The target is a Fic family protein from Helicobacter pylori: MNFLLPNKGVFKTTDNTILGASFETTPHFQVPMAMKEWCDNLNYKMKTLQDKEEKLKAILEQHILFERIHLFSDGNGRVGRMLIFYNTLEQNLIPFVITKEQKEAYIKALDTRNTESLYQLAKVSQEFELTRIQGQMVLNKNKP

The starting design is a minibinder of 63 residues: FEYSDSLKEIIKAMRDFLKKYFNGGGKDFDEDFDKLVEEVEDIAKKGGLEFLFDFFDFLDWDY

Backbone model:
Amino acid sequence: MNFLLPNKGVFKTTDNTILGASFETTPHFQVPMAMKEWCDNLNYKMKTLQDKEEKLKAILEQHILFERIHLFSDGNGRVGRMLIFYNTLEQNLIPFVITKEQKEAYIKALDTRNTESLYQLAKVSQEFELTRIQGQMVLNKNKP
Amino acid sequence: FEYSDSLKEIIKAMRDFLKKYFNGGGKDFDEDFDKLVEEVEDIAKKGGLEFLFDFFDFLDWDY
């Protein structure tokens, strides 16, 4: 994802908190370095991982870390979730939706930094979406 | 997977939004995000991708 070159002008200039979270977000003065490392790690993993499931785990782990950095004064959740969708599609993975019924488990996974539990939620969703994707997103009906 | 033209347009619109926002181009995130959602929903409807509306709802969670 080479186009993500965060400008320090978009970073929070004071510390923030996530209401109800059990963790502290990255202090504002550390955000530039944290975001550079985050972008470099994401780009490296997306370029070098070959296995689809390892790519998905990496996308989800990076999502959890992104939200814990909490670089913006507002919009962190929406941007972070958009990055999941974008990276999933860019890597030719099956997209997924965290359902309303899964929302509490999703929030808990973020709060506890639990990549494996988030990955399991995503896998359940991917299996459900596979039939819909083949029927609606794929124009070539002869795909293997 | 081989993606439809409409899905490719959605991916591009999201990429352009992310690039603009991260590079310091956006001044009003809420307004810019709402415009993006409207754009991608319109593309999805025209392209028969309405199943993505659940995903757009997930994007827009207030969290």

The site centers on a helical stretch of the target, where V79, M82, L83, F85, Y86 and L89 offer a largely hydrophobic surface beside R78 and R81. The binder's three helices gather around this stretch, and its tail reaches target Y106, I107 and L110. All structures and changes in binding described here are computed, and none has been checked by experiment.

The first mutant changes E to K at position 2 and R to W at position 15. Binder E2 only grazes the target, while R15 packs against target F3 and Y86 and hydrogen bonds to the latter. Predicted binding is essentially unchanged, so the starting sequence remains the working design. W15 lies against target M1, F3, L4 and Y86, and this broader packing may offset the lost hydrogen bond.

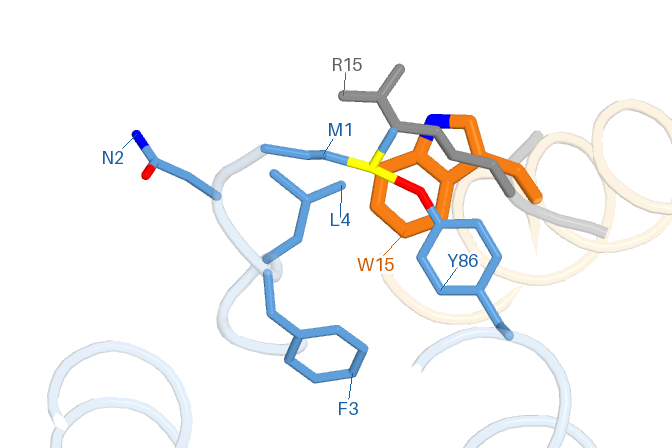
R (gray) to W (orange) at position 15, with target M1, F3, L4 and Y86 in blue. Dashes in these pictures mark polar contacts in a single prediction; the text counts only contacts that most of the models share.

Next come L to F at position 18 and F to Y at position 55. Binder L18 touches target M82, L83 and Y86, and F55 touches target F85 and V97. The pair is expected to enhance affinity and is carried forward. F18 keeps the same neighbors, perhaps filling the space more fully, while Y55 adds target P95 and F96 and a hydrogen bond to E129. Either substitution could supply the gain.

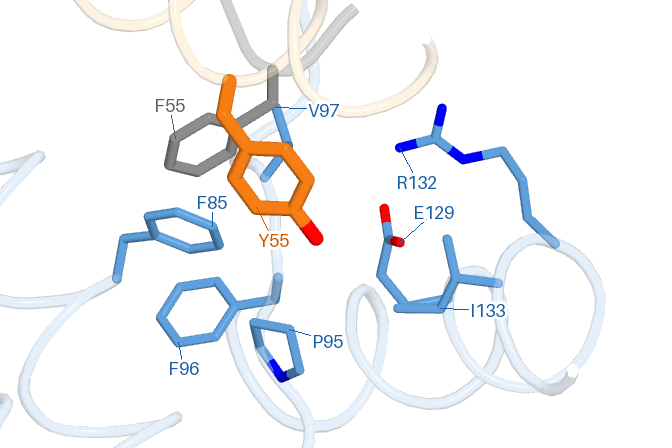
F to Y at position 55, with target F85, P95, F96, V97 and E129.

In this working design, binder F22 rests against target W38, C39 and L83, and F33 against target R78, V79 and M82. With F to L at position 22 and F to D at position 33, predicted affinity is lower, and both phenylalanines stay. The binder shifts, L22 meets target M35, C39, F66 and L83, and D33 makes only a salt bridge to target R78. That ion pair probably cannot replace a ring covering hydrophobic surface.

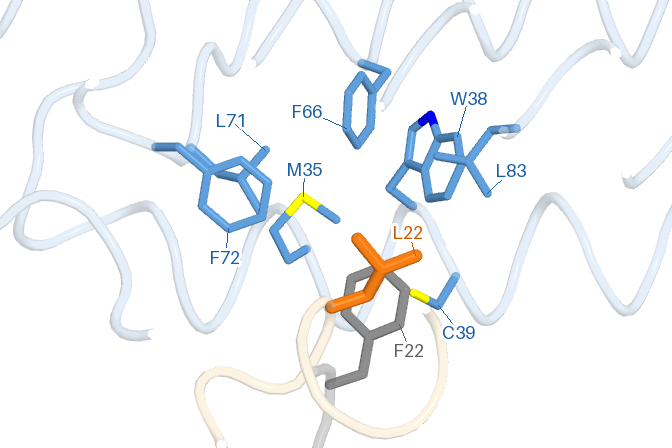
F to L at position 22, with the old binder overlaid on the new pose near target M35, W38, C39, F66 and L83.

Another mutant combines F to M at position 29 with Y to F at position 63. Binder F29 has no stable partner on the target, and Y63 touches target L110. Predicted binding is stronger, and both substitutions are adopted. In a shifted pose, M29 reaches target F72, G75 and V79, while F63 adds target I18, E67 and H70. A flexible chain at one site and a less polar ring at the other may allow a closer fit.

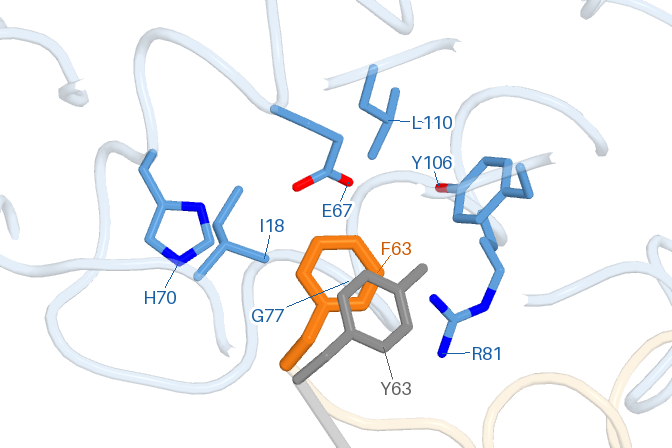
Y to F at position 63, with target I18, E67, H70 and L110.

E to H at position 2 is then paired with F to M at position 18. Binder E2 makes no lasting contact, whereas F18 sits on target M82, L83 and Y86. Predicted binding is much weaker, and the mutant is discarded. H2 is also unengaged, and M18 keeps the ring's partners while adding target F3. The contacts alone do not explain so large a loss, though a rigid ring may fill this space better.

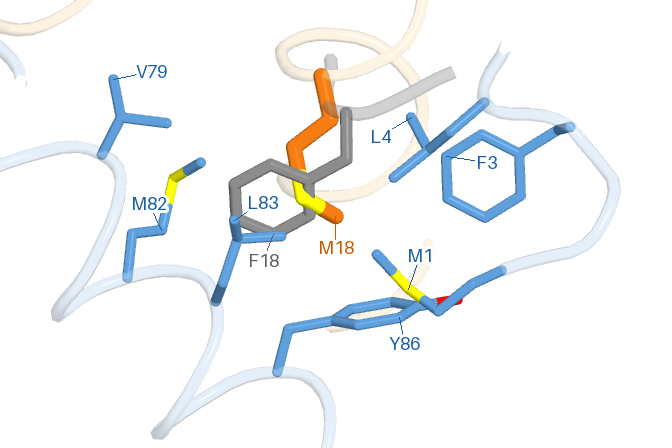
F to M at position 18, with target F3, M82, L83 and Y86.

Binder Y21 touches target V10 and F72, and W61 spreads over target R81, I98, T99, K103 and Y106. Changing Y to V at position 21 and W to I at position 61 leaves predicted affinity about level, and the working design stands. V21 retains target F72, but I61 merely brushes target K103. An extensively packed residue can thus matter less than its contacts suggest.

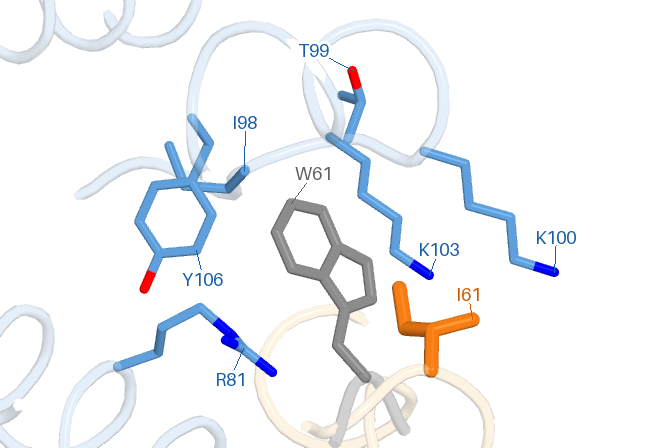
W to I at position 61, with target R81, I98, T99, K103 and Y106.

R to W at position 15 returns, now with D to Y at position 62. Here binder R15 hydrogen bonds to target Y86 and forms a salt bridge with target E90, while D62 has no regular partner. The combination is expected to reduce affinity sharply and is dropped. W15 packs against target L4 and Y86 without either polar link, and Y62 meets target K103. Since W15 was tolerated earlier, the cost may come from Y62 or from losing a salt bridge that the starting design lacked.

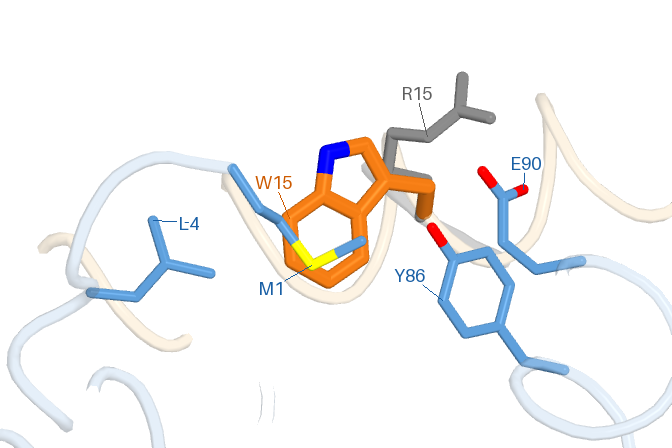
R to W at position 15, with target M1, L4, Y86 and E90.

The next substitutions are Y to K at position 3 and F to L at position 63. Binder Y3 hydrogen bonds to target N92 and the L89 backbone, and F63 contacts target I18, E67, H70 and L110. Predicted binding hardly moves, and neither is kept. K3 bonds to target N92 and the E90 backbone, and L63 settles on target Y106 and I107, so both ends seem able to find alternative contacts.

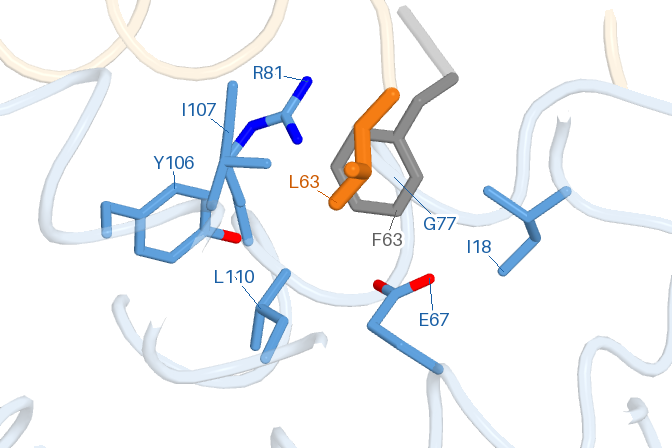
F to L at position 63, with target I18, E67, Y106, I107 and L110.

Binder D34 pairs with target R78, while Y55 covers target F85, P95, F96 and V97 and bonds to E129. After D to E at position 34 and Y to D at position 55, predicted binding is reduced, so the working design is retained. E34 preserves the salt bridge, but the pose shifts and D55 leaves the hydrophobic patch, ending up near the like charge of target E101. Lost packing and repulsion are plausible causes.

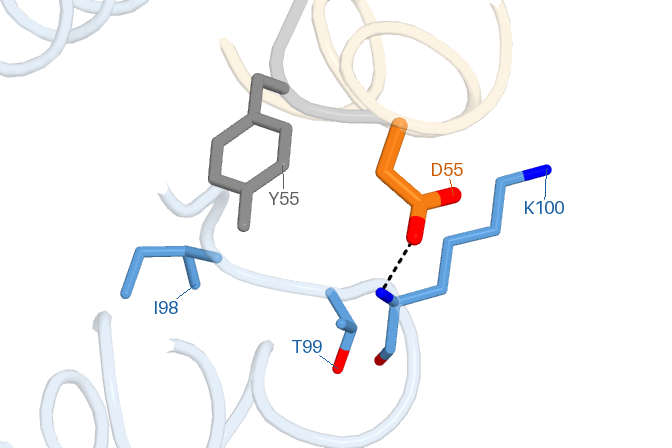
Y to D at position 55, with the old binder overlaid on the new pose near target I98, T99 and K100.

Y to I at position 55 is tested with W to F at position 61. The old rings occupy the target patches around F85 and I98, respectively. Predicted affinity is about the same, and the mutant is set aside. I55 holds target F85 and V97, and F61 keeps target I98, K103 and Y106 along with a backbone hydrogen bond to R81. Smaller hydrophobic residues appear adequate, even without the bond to target E129.

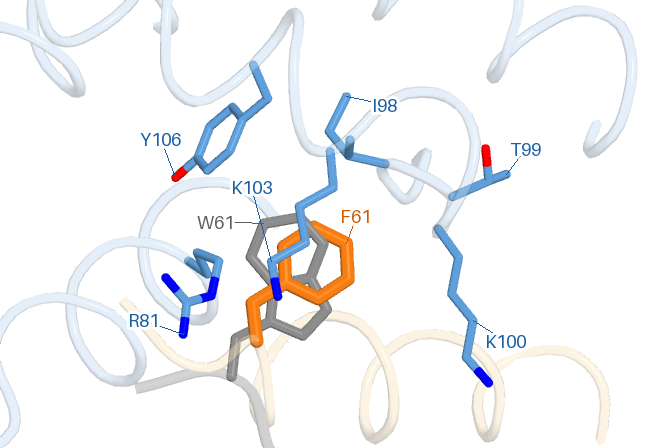
W to F at position 61, with target R81, I98, K103 and Y106.

In the loop after the binder's first helix, G24 and G25 lightly touch target K8 and V10. G to L at position 24 with G to K at position 25 gives far lower predicted affinity, and the glycines remain. Neither new side chain finds a steady partner, and binder D30 and D34 lose their salt bridges to target R78. Glycine may permit a turn that positions the second helix.

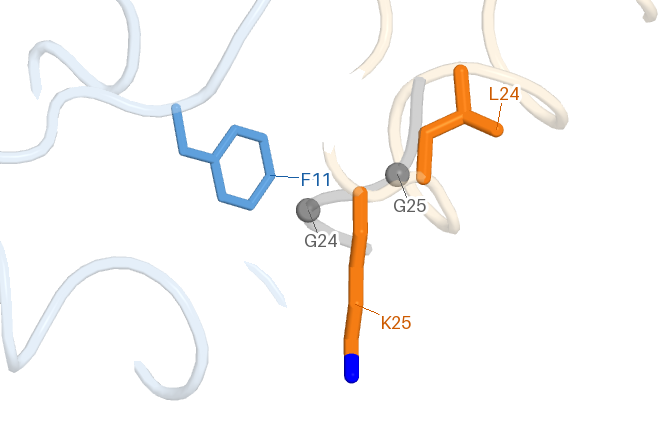
G to L at position 24 and G to K at position 25, with target F11.

G to R at position 24 is next combined with D to V at position 54. Binder G24 skims target K8, and D54 forms a salt bridge with target R132. Predicted binding is weaker, and neither substitution is taken up. R24 only grazes target G9 and V10, while V54 lies against target R132 with no charge pairing. A constrained loop, the missing polar interaction or both could be responsible.

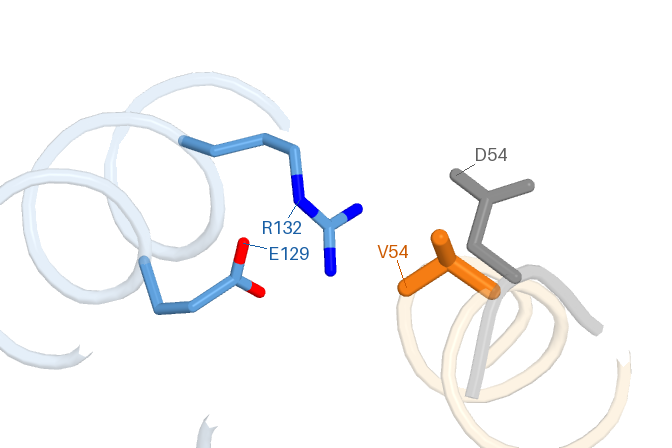
D to V at position 54, with target E129 and R132.

The following mutant carries L to M at position 7 and D to H at position 54. Binder L7 is in marginal contact with target L89, and D54 again pairs with target R132. Predicted binding is improved, making this the working design. M7 remains marginal, whereas H54 packs against target R132 and hydrogen bonds to E129. Histidine may suit this spot by combining a flat face with polar atoms, although its effect is not isolated.

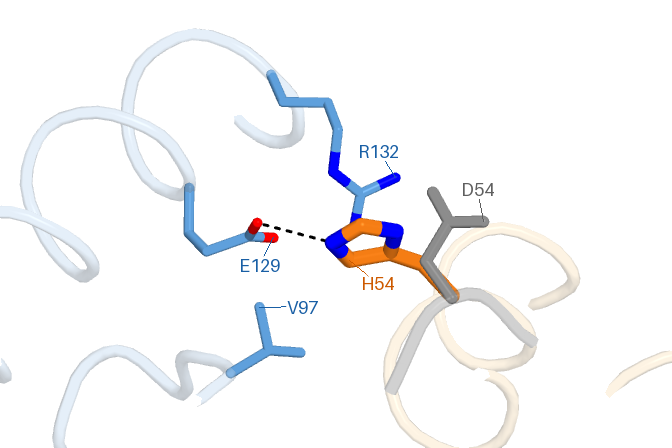
D to H at position 54, with target V97, E129 and R132.

Binder G48 has no persistent target contact, and F58 touches target V97. With G to D at position 48 and F to N at position 58, predicted affinity is higher, and both are carried forward. D48 remains unengaged and N58 still touches target V97, so local contacts offer no explanation. The effect may be indirect, since binder Y3 gains a hydrogen bond to target N92 and the tail's contacts rearrange.

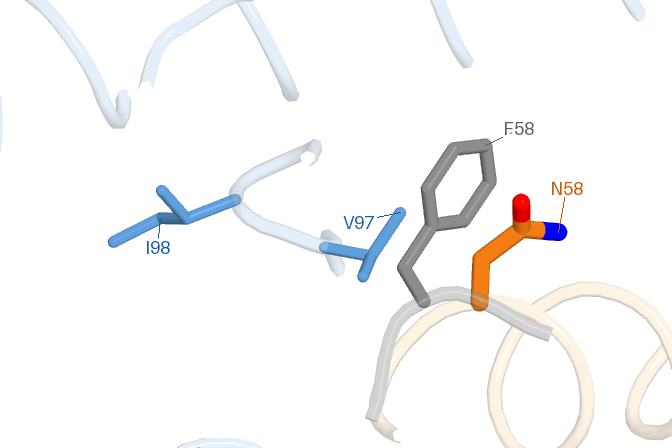
F to N at position 58, with target V97 and I98.

D to E at position 30 then accompanies Y to I at position 55. Binder D30 pairs with target R78, and Y55 lies on target F85, P95 and F96 while bonding to E129. There is little change in predicted binding, and the working design is kept. E30 maintains the salt bridge, though close to the negative charge of target D74. I55 covers the patch without a hydrogen bond, again suggesting that packing is this position's main job.

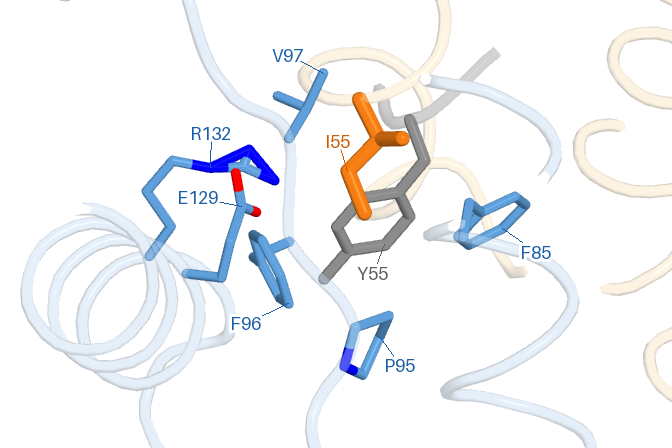
Y to I at position 55, with target F85, P95, F96, V97 and E129.

Binder G26 just reaches target V10, and F33 covers target R78, V79 and M82. G to S at position 26 together with F to M at position 33 is expected to reduce affinity, so neither is retained. Both new residues keep the old partners, but binder F17 and F22 lose target V79, and Y21 loses target V10. Altering either the loop or the ring may disturb the neighboring helix.

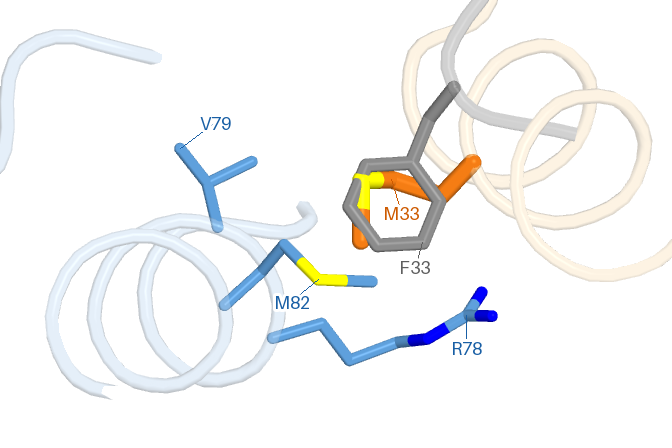
F to M at position 33, with target R78, V79 and M82.

Y to F at position 3 is paired with F to Y at position 18. Binder Y3 bonds to target N92 and the L89 backbone, and F18 packs among target M82, L83 and Y86. Predicted binding is greatly reduced, and the mutant is rejected. F3 still touches target L89 but loses its hydrogen bonds, while Y18 bonds to the target backbone at V79 and L83. Burying that hydroxyl may cost more than its bonds repay, and the loss at position 3 may also contribute.

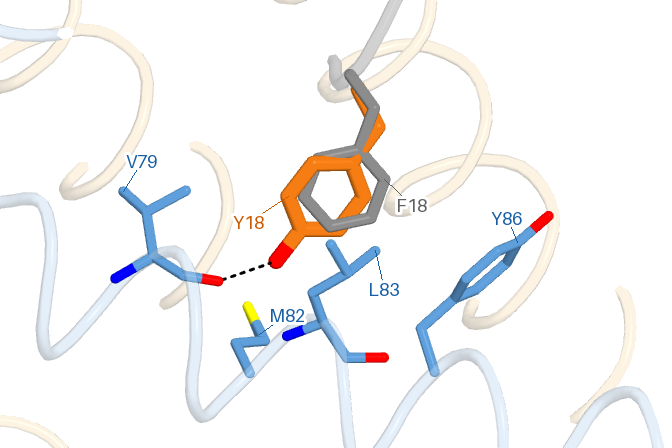
F to Y at position 18, with target V79, M82, L83 and Y86.

The best design overall carries M7, F18, M29, D48, H54, Y55, N58 and F63. Its interface is modelled with confidence, and its predicted binding is far stronger than that of the starting design: FEYSDSMKEIIKAMRDFFKKYFNGGGKDMDEDFDKLVEEVEDIAKKGDLEFLFHYFDNLDWDF

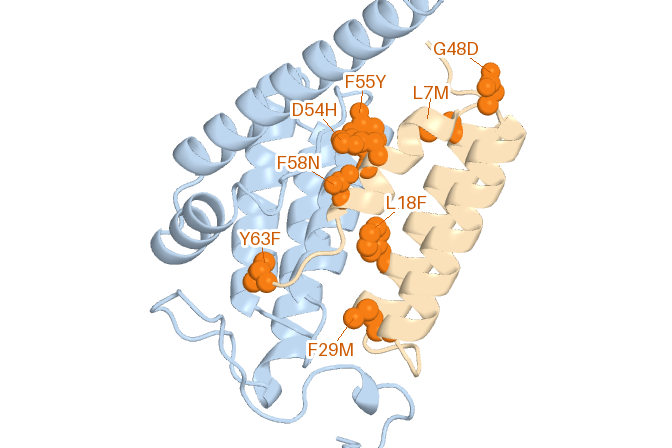
The final complex, with the target in pale blue, the binder in pale orange and side chains that differ from the start as orange spheres.

Because the substitutions come in pairs, the needs of single positions are inferences. The predictions favor a hydrophobic core over target V79, M82, L83 and Y86, with phenylalanine at binder positions 18, 22 and 33 and methionine at 29. Binder position 55 calls for a side chain that can cover the patch around target F85, with tyrosine and isoleucine serving about equally. The tail is more permissive, accepting tryptophan, phenylalanine or isoleucine at 61 and phenylalanine or leucine at 63.

Around this core, the predictions favor polar partners: acidic residues at binder positions 30 and 34 for target R78, arginine at 15 for target Y86 and E90, a hydrogen bond donor at 3 for target N92, and histidine at 54 for target E129 and R132. They argue against aspartate at binder positions 33 and 55, methionine or tyrosine at 18, methionine at 33, and replacing the loop glycines at 24 to 26, even though those glycines scarcely meet the target.